Designing an antibody Fv against a bacterial HORMA domain

The target is a HORMA domain-containing protein from Streptomyces, of which this sequence may be a single domain. The site is a largely helical surface, bordered by loops and strands, that mixes aromatic and charged side chains.

Target sequence: MTGRPWHAEWTFISASGVTTGTVDRARYFDIRAAIFEAADKSLRDPAHGETAKRDEPWKLLVGALYSEAMLSADETGTWHYKSPDGWANVTIRFTP

Starting Fv: VH: EVQLQQSGAEIVRSGASVKLSCAASGFTIDDYLMHWVKQRPEQGLEWIGWIYPRFGDTAYAPKFQGKATMTADTSSNTAYLQLSRLTSEDTAVYFCNGLQHFENDEIFTYWGQGTTLTVSS VL: DVLMTQTPLSLPVSLGDQASISCRSSQSLLGSNGKNLLEWYLQKPGQSPKLLIYKASNRFSGVPDRFSGSGSGTDFTLKISRVEAEDLGVYYCFQVLGYPYTFGGGTKLEIK

Modelled complex:
């Protein structure tokens, strides 16, 4: 009943540190955007503005959020993703 | 009406480069995963890669790494496929595809009509 | 890379026949929540591919219920209960488990 039925939580663990966050949004699209923004931040070298490294872990996350999260939530409306390398831990929940 | 309109047929010399376009109307490409697919004459489909226009990120199938460059211009709502150092193996139809999912479990996916590229010697 | 193998390469039918097309992957297509990330497409002559089935068994919007997908892991099947003329063309399976995404080789459904 909040008008923001989508919830996400994330933890991204890289050599440069740990990025965590949560968000509630009206649309899945906005959740996905928030997760990608956090993932991008986690991959940047925080010193001197270096470009985020977008390699296999990033490509897997993109595929998962376009394929699995939207279409694969369990019967409670919850979806979990843990990247093979331990970098990403994402939970997405839809509560109508 | 939702549409992906691809650029017209091209005849290009071996060794040159070409840039194919895929313009969207009825939706914005910013957060669609935009795919490119190759189909040589009387052959099956090959996935080239995807681009995520909001961030400009790409993923390429290994055989297209160095051959294909995908870009997107969100202000003109258009995705591009550039192919370099063309050979006869690049003669094919090239399709673009946009993929998006919304919160109600609906899938939205749209295909362009394809662009025929002919590489001449 | 995930290899996708389709059989048969050509499937001649009479209108009204049942048709069955197989797709096998070189590794499991089960994603994080146990869903199979396998799609089926139909490409009619001179047209772009059209999505029929996603997640191995879910019909895309507007796809008639004579189309059904089944299977899990590495073995998948597309069935057409009664073939109509509009169903003729080449069928492709496509895995979206991860990079690089790959198509099967195609199965041509054609009149005997």
């Amino acid at each position: 009943m909040t008008g923001r039925p989508w919830h996400a939580e994330w933890t991204f663990i890289s050599a440069s540190g740990v990025t965590t966050g949560t968000v509630d949004r009206a649309r899945y699209f906005d959740i996905r955007a928030a997760i990608f923004e956090a993932a991008d931040k986690s991959l940047r070298d925080p010193a001197h503005g270096e470009t985020a490294k977008r390699d296999e872990p990033w490509k897997l996350l993109v595929g998962a959020l376009y394929s699995e999260a939207m279409l694969s939530a369990d019967e409670t409306g919850t979806w979990h993703y843990k990247s093979p390398d331990g970098w990403a831990n994402v939970t997405i929940r839809f509560t109508p | 009406e939702v549409q992906l309109q691809q650029s017209g047929a091209e005849i290009v010399r071996s060794g040159a480069s070409v840039k194919l376009s895929c313009a969207a109307s009825g939706f914005t490409i910013d957060d669609y995963l935009m795919h490119w697919v190759k189909q040589r004459p009387e052959q099956g489909l090959e996935w080239i890669g995807w681009i995520y226009p909001r961030f400009g990120d790409t993923a390429y199938a290994p055989k297209f790494q160095g051959k294909a460059t995908m870009t997107a211009d969100t202000s003109s709502n258009t995705a591009y496929l550039q192919l370099s150092r063309l050979t006869s193996e690049d003669t094919a139809v090239y399709f673009c595809n946009g993929l998006q999912h919304f919160e109600n479990d609906e899938i939205f996916t749209y295909w362009g009509q394809g662009t025929t590229l002919t590489v001449s010697s | 890379d995930v290899l996708m193998t389709q059989t048969p390469l050509s499937l001649p039918v009479s209108l009204g026949d049942q048709a069955s097309i197989s797709c096998r992957s070189s590794q499991s297509l089960l994603g994080s929540n146990g869903k199979n990330l396998l799609e089926w497409y139909l490409q009619k002559p001179g047209q772009s591919p059209k999505l029929l089935i996603y997640k191995a068994s879910n019909r895309f919007s507007g796809v008639p219920d004579r189309f059904s997908g089944s299977g899990s892991g590495t073995d998948f099947t597309l069935k057409i209960s009664r073939v109509e003329a509009e169903d003729l063309g080449v069928y492709y399976c496509f895995q979206v488990l991860g990079y690089p995404y790959t198509f099967g080789g195609g199965t041509k459904l054609e009149i005997k």

All structures and binding effects here, however plausible, come from computation rather than measurement. Numbering is sequential along each chain and follows no antibody scheme. Binder residues are marked VH or VL, and unmarked residues belong to the target. Each mutant is made from, and compared with, the parent sequence, meaning the best design so far.

1. What happens with leucine in place of VH Tyr52 (CDR-H2) and proline in place of VH Phe102 (CDR-H3)? The modelled interface improves greatly, and this mutant becomes the parent sequence. The tyrosine packs against Phe36 and Tyr66; leucine keeps both and adds Val62, suggesting that a compact hydrophobic side chain fits this patch well. The phenylalanine only grazes Met70, and the proline only grazes Tyr28. Proline may stiffen the loop, but the two effects cannot be separated.

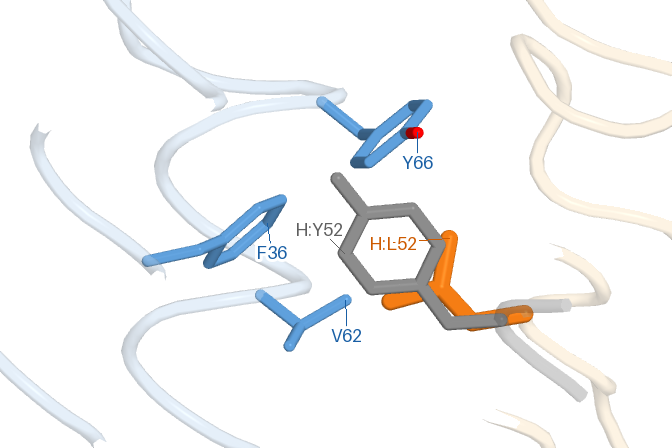
Leucine in place of VH Tyr52 beside Phe36, Val62 and Tyr66, with the old side chain gray, the new one orange and target residues blue. Here and below, any dashes link polar atoms that lie close in one sampled model; the text follows the consensus of the predictions, so the two can differ.

2. How does the Fv respond to threonine in place of VH Asp57 and arginine in place of VH Ala59, both in CDR-H2? Computed binding goes down sharply. The aspartate's salt bridge to Arg54 gives way to a threonine hydrogen bond with Trp58. Arginine pairs with Glu56, whereas alanine rests against Lys59. The pose shifts and VH Leu52 leaves Phe36, so the new polar contacts may come at the expense of packing.

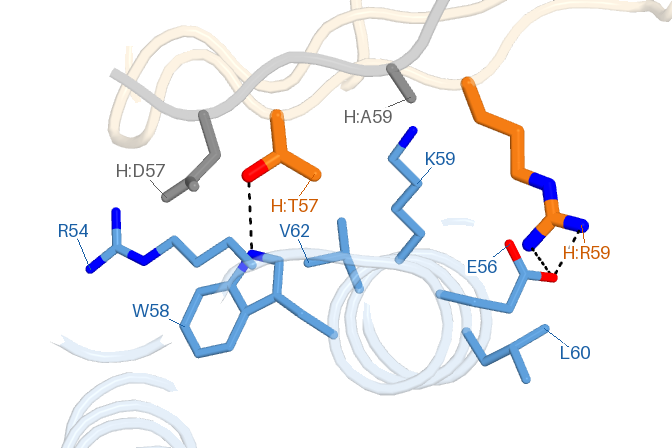
Threonine in place of VH Asp57 and arginine in place of VH Ala59, with Arg54, Glu56, Trp58 and Lys59.

3. What about glutamine in place of VL Ser32 (CDR-L1) and asparagine in place of VL Val96 (CDR-L3)? Predicted binding is improved, and both mutations are carried forward. Glutamine gives up serine's side-chain hydrogen bond to Glu68 but keeps the backbone one and the packing on Tyr81. Its extra length also reaches Lys82, whose backbone it hydrogen-bonds, a plausible source of the gain. Asparagine lies against Ser67 just as valine does.

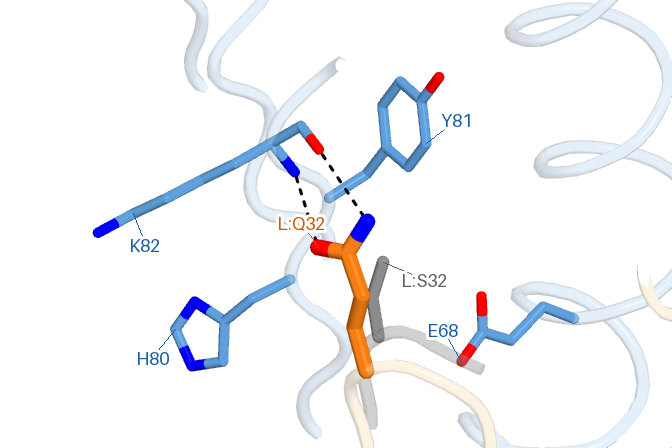
Glutamine in place of VL Ser32, with Glu68, Tyr81 and Lys82.

4. What follows from aspartate in place of VH Leu33 (CDR-H1) and tyrosine in place of VH Trp50 (CDR-H2)? The modelled interface deteriorates badly. Aspartate trades leucine's packing on Tyr66 for a salt bridge with Arg32. Tyrosine touches only Val62, while tryptophan also covers Lys59. The pose moves and VH Leu52 loses Tyr66 too. A salt bridge seems poor compensation for this much nonpolar contact.

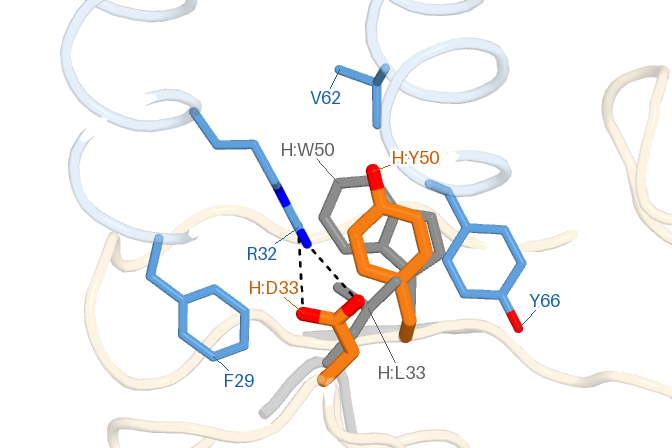
Aspartate in place of VH Leu33 and tyrosine in place of VH Trp50, with Arg32, Val62 and Tyr66, the old binder laid onto the new pose.

5. What is the effect of leucine in place of VH Ile107 (CDR-H3) and serine in place of VL Gln32? The pair is expected to hurt. Isoleucine touches Met70 and Leu71, but leucine touches only Leu71. Serine hydrogen-bonds to Glu68 and the His80 backbone, yet lacks glutamine's contacts with Tyr81 and Lys82. Either loss could be responsible.

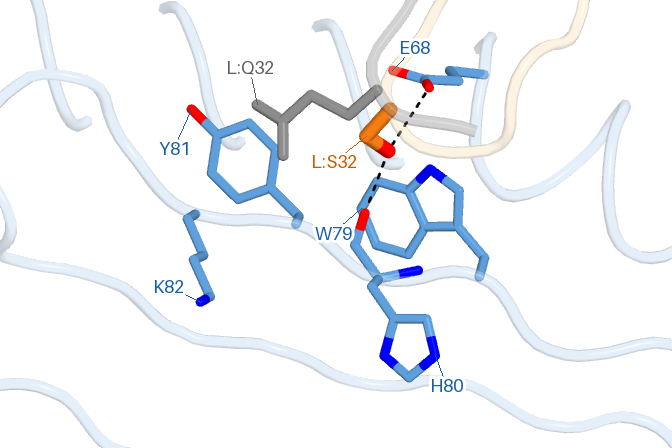
Serine in place of VL Gln32, with Glu68, His80, Tyr81 and Lys82.

6. How does a mutant fare with methionine in place of VH Leu99 (CDR-H3) and tyrosine in place of VL Asn33 (CDR-L1)? It is predicted to bind far more weakly. Leucine packs against Tyr66 and Met70, whereas the more flexible methionine merely brushes Tyr66. Tyrosine keeps asparagine's hydrogen bond to the His80 backbone and gains Ser72 and Tyr81, but loses Trp79 and a backbone hydrogen bond to Glu68. Looser packing and misplaced bulk may both contribute.

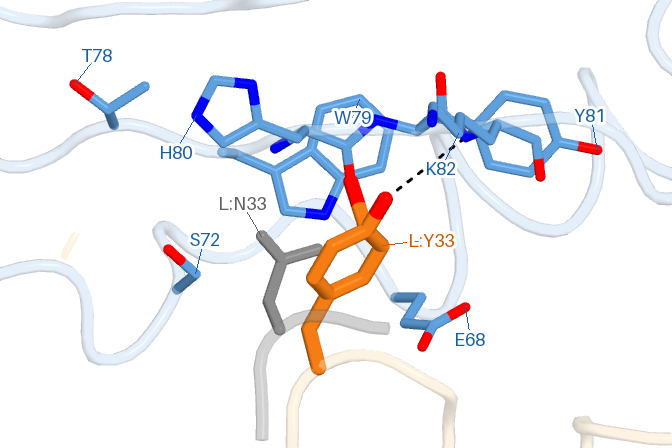
Tyrosine in place of VL Asn33, with Glu68, Ser72, Trp79, His80 and Tyr81.

7. What comes of glycine in place of VH Leu33 and phenylalanine in place of VL Tyr99 (CDR-L3)? Predicted binding is greatly reduced. With no side chain, glycine leaves Tyr66 almost untouched. Phenylalanine loses the tyrosine's contact with Glu56 and finds no lasting substitute. As in mutant 4, uncovering Tyr66 is a plausible cause, though neither mutation is tested alone.

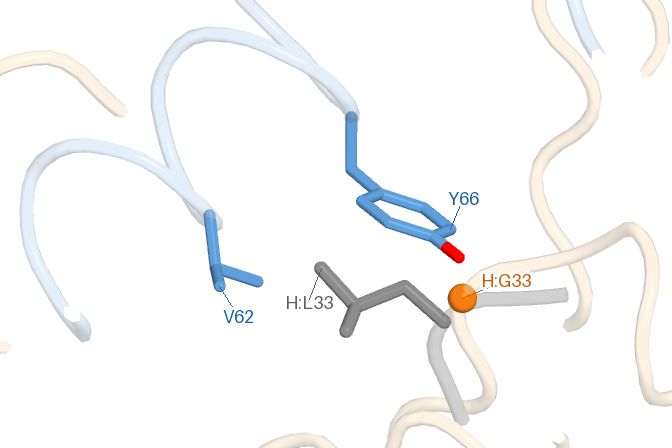
Glycine in place of VH Leu33, with Val62 and Tyr66.

8. What if phenylalanine stands in place of VH Leu33 and histidine in place of VH Asp105 (CDR-H3)? Computed binding goes down. Phenylalanine adds Arg32 and Val62 to the Tyr66 contact. Histidine removes a like-charge encounter with Asp74 and settles against Ala73 and Phe94. Both look attractive locally, but the pose shifts and VH Leu52 comes off Tyr66. Larger side chains may displace a neighbour that already fits.

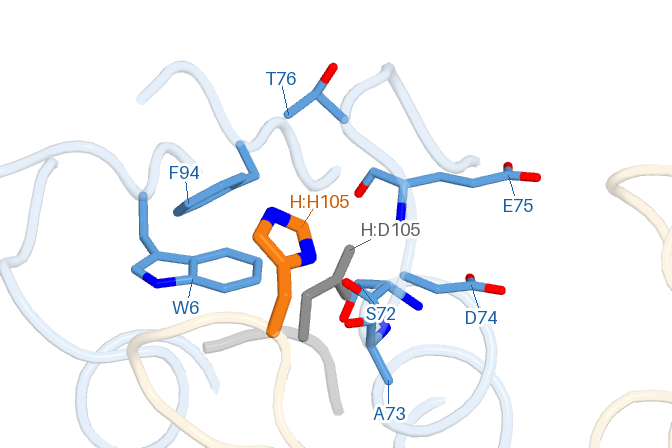
Histidine in place of VH Asp105, with Ala73, Asp74 and Phe94.

9. What results from methionine in place of VH Asp57 and leucine in place of VL Tyr101 (CDR-L3)? Predicted binding is essentially unchanged, and the parent sequence stays. Methionine keeps the contact with Trp58 but forfeits the Arg54 salt bridge, and leucine cannot make the tyrosine's hydrogen bond to Ser67. These bonds may be dispensable, or offset by VH Asp105 moving away from Asp74. Losing that salt bridge therefore seems insufficient to explain mutant 2.

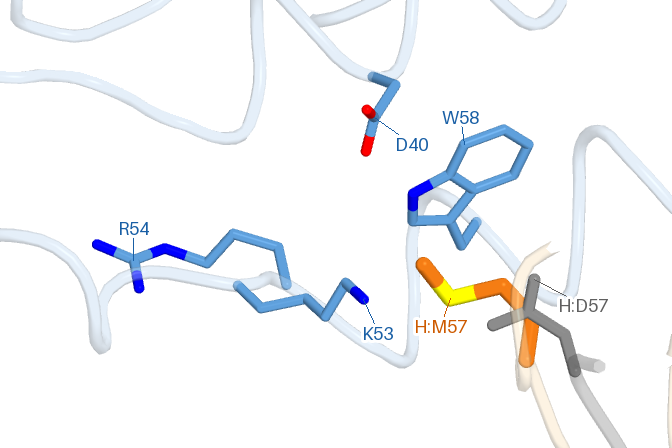
Methionine in place of VH Asp57, with Arg54 and Trp58.

10. What does aspartate do in place of both VH Gln100 and VH Glu103 in CDR-H3? The combination is predicted to boost binding, and it becomes the parent sequence. The glutamine hardly reaches Met70, whereas VH Asp100 forms a salt bridge with Arg32. VH Asp103 keeps the glutamate's bridge to Arg27 on a shorter side chain. Between them, VH Pro102 gains a backbone hydrogen bond with Phe29. Pairing with both arginines probably helps seat the loop.

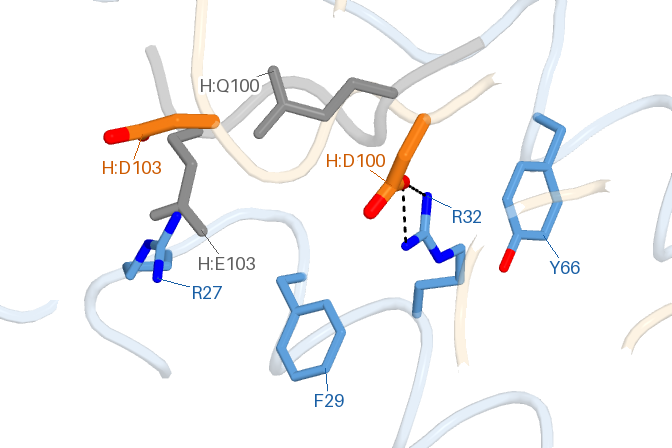
Aspartate in place of VH Gln100 and VH Glu103, with Arg27, Phe29 and Arg32.

11. How about arginine in place of VL Gln32 and glutamate in place of VL Asn96? The modelled interface is about as good as before, so neither is kept. Arginine loses the Lys82 hydrogen bond but keeps Tyr81, adds Trp79 and forms a salt bridge with Glu68. Glutamate packs and hydrogen-bonds through its backbone with Ser67, which asparagine now scarcely meets. One long polar side chain seems able to stand in for another at VL position 32.

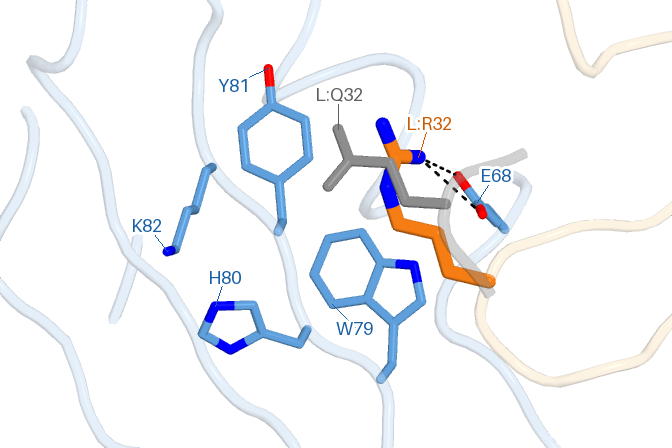
Arginine in place of VL Gln32, with Glu68, Trp79, Tyr81 and Lys82.

12. What happens with glutamate in place of VH Asp57 and glutamine in place of VH Glu106 (CDR-H3)? These mutations are predicted to diminish binding. The new glutamate preserves both the Arg54 salt bridge and the Trp58 contact. Glutamine loses only a faint touch on Met70, although VH His101 also loses its hydrogen bond to the Tyr66 backbone. The direct contacts explain little here.

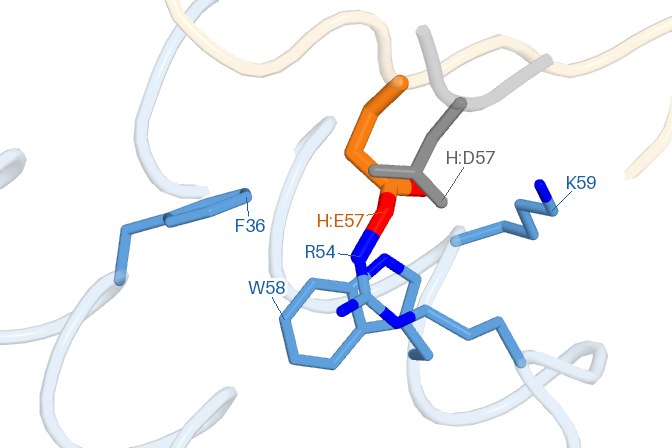
Glutamate in place of VH Asp57, with Arg54 and Trp58.

13. Where do arginine in place of VH Phe55 (CDR-H2) and glutamine in place of VH His101 (CDR-H3) lead? Computed binding holds about level, and the parent sequence remains. Arginine exchanges the ring's packing on Phe36 for contact with Trp58 and a salt bridge to Asp40. Glutamine keeps Met70, drops Tyr28 and Tyr66, and hydrogen-bonds to the backbone of Leu71 instead of Tyr66. Gains and losses appear to cancel.

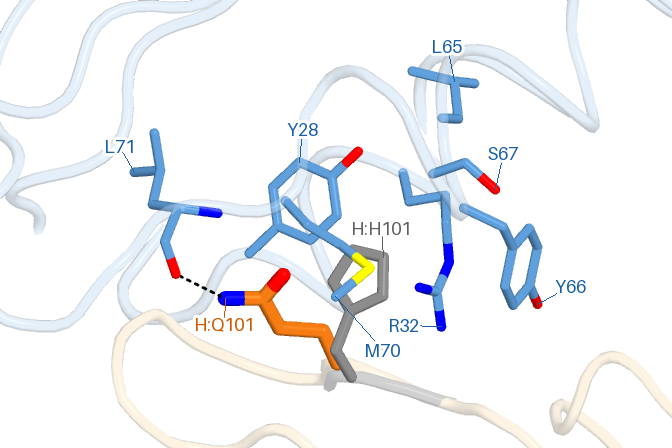
Glutamine in place of VH His101, with Tyr28, Tyr66, Met70 and Leu71.

14. What is the outcome of glutamate in place of VH Trp50 and tryptophan in place of VH Ile107? The modelled interface deteriorates severely. Glutamate forms no salt bridge with Lys59 and only skims Val62, both of which the original tryptophan covers. The new tryptophan reaches Met70, where isoleucine now has no stable contact. Together with mutant 4, this suggests that VH position 50 needs a broad ring.

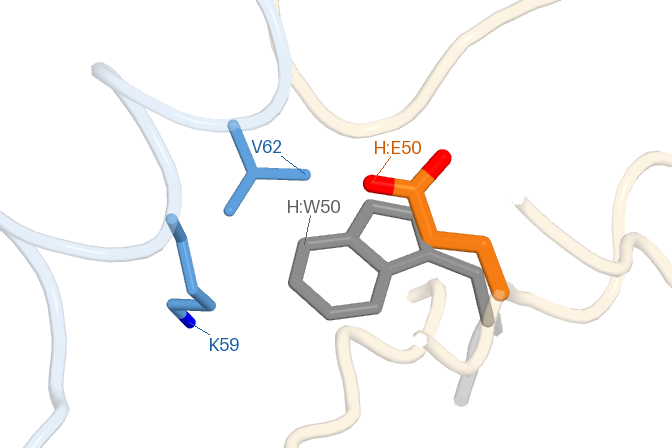
Glutamate in place of VH Trp50, with Lys59 and Val62.

15. What about valine in place of VL Asn96 and alanine in place of VL Tyr99? Predicted binding barely moves, and neither mutation is retained. Valine rests on Ser67, which asparagine only brushes, while alanine gives up the tyrosine's packing on Lys59 and Leu60. Unless the effects cancel, both positions are tolerant, which points toward VL Gln32 for the gain in mutant 3 and VH Gly33 for the loss in mutant 7.

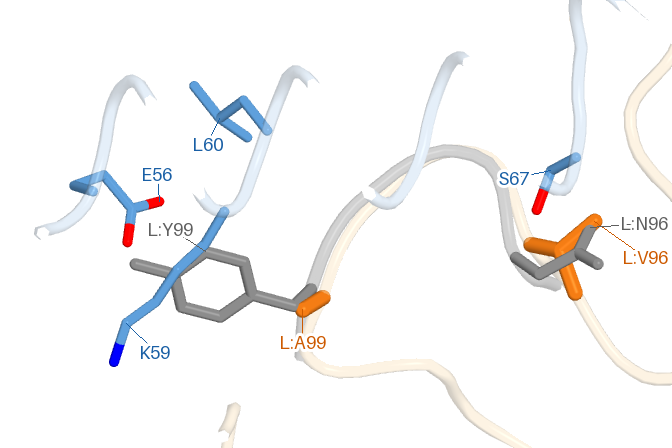
Valine in place of VL Asn96 and alanine in place of VL Tyr99, with Lys59, Leu60 and Ser67.

16. How does the Fv respond to proline in place of VH Asn104 (CDR-H3) and serine in place of VL Gln32? Computed binding goes down. Proline keeps Trp6 and Phe94 and swaps Ala73 for Met70, but cannot donate asparagine's hydrogen bond to the Ser72 backbone. The loop also loses its Arg27 salt bridge and Phe29 hydrogen bond. Serine again misses Tyr81 and Lys82, so either mutation may be to blame.

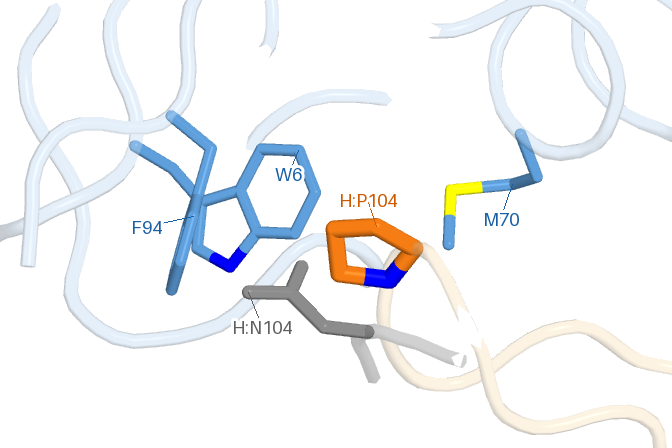
Proline in place of VH Asn104, with Trp6, Met70 and Phe94, the old binder laid onto the new pose.

17. What comes of isoleucine in place of VH Leu52 and leucine in place of VH Glu106? They are expected to hurt. Isoleucine, which branches closer to the backbone, keeps only Val62 and loses Phe36 and Tyr66, so shape probably matters as well as hydrophobicity. The new leucine lacks even glutamate's slight contact with Met70. As in mutant 12, the VH His101 hydrogen bond to Tyr66 disappears, so VH Glu106 may support the loop indirectly.

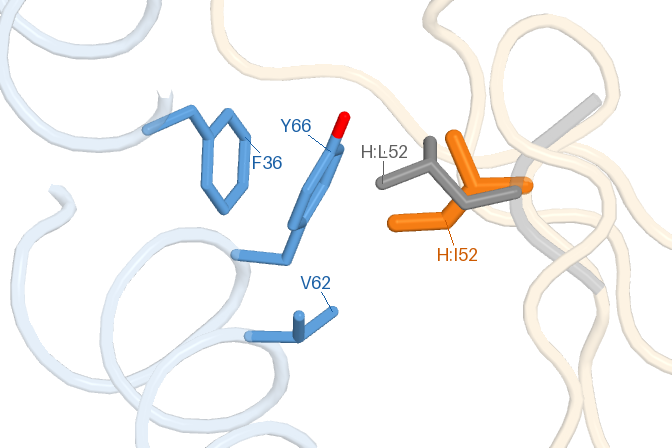
Isoleucine in place of VH Leu52, with Phe36, Val62 and Tyr66.

The best design overall is mutant 10, carrying VH Leu52, VH Asp100, VH Pro102, VH Asp103, VL Gln32 and VL Asn96. Its interface is modelled with confidence, and its predicted binding is far better than that of the starting Fv.

Final Fv: VH: EVQLQQSGAEIVRSGASVKLSCAASGFTIDDYLMHWVKQRPEQGLEWIGWILPRFGDTAYAPKFQGKATMTADTSSNTAYLQLSRLTSEDTAVYFCNGLDHPDNDEIFTYWGQGTTLTVSS VL: DVLMTQTPLSLPVSLGDQASISCRSSQSLLGQNGKNLLEWYLQKPGQSPKLLIYKASNRFSGVPDRFSGSGSGTDFTLKISRVEAEDLGVYYCFQNLGYPYTFGGGTKLEIK

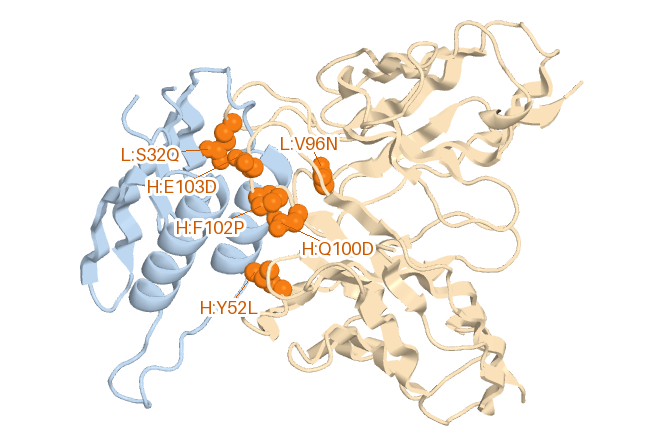
The final complex, with the target pale blue, the binder pale orange and side chains that differ from the start as orange spheres.

What does this target want from a binder? Since mutations come in pairs, each preference is an inference. The predictions favor close nonpolar packing on Phe36, Val62 and Tyr66, with leucines at VH positions 33 and 52 and tryptophan at VH position 50 extending over Lys59. They favor aspartates at VH positions 100 and 103 facing Arg32 and Arg27, in a loop that keeps VH Leu99, VH Pro102, VH Asn104 and VH Glu106. Near Glu68 and Tyr81 they favor a long polar side chain, glutamine or arginine, at VL position 32, with asparagine beside it. VL positions 96 and 99 appear more forgiving.

The predictions argue against charging, shrinking or enlarging the central hydrophobic side chains, against serine at VL position 32, and against any new salt bridge that shifts the pose and pulls VH Leu52 off its aromatic partners.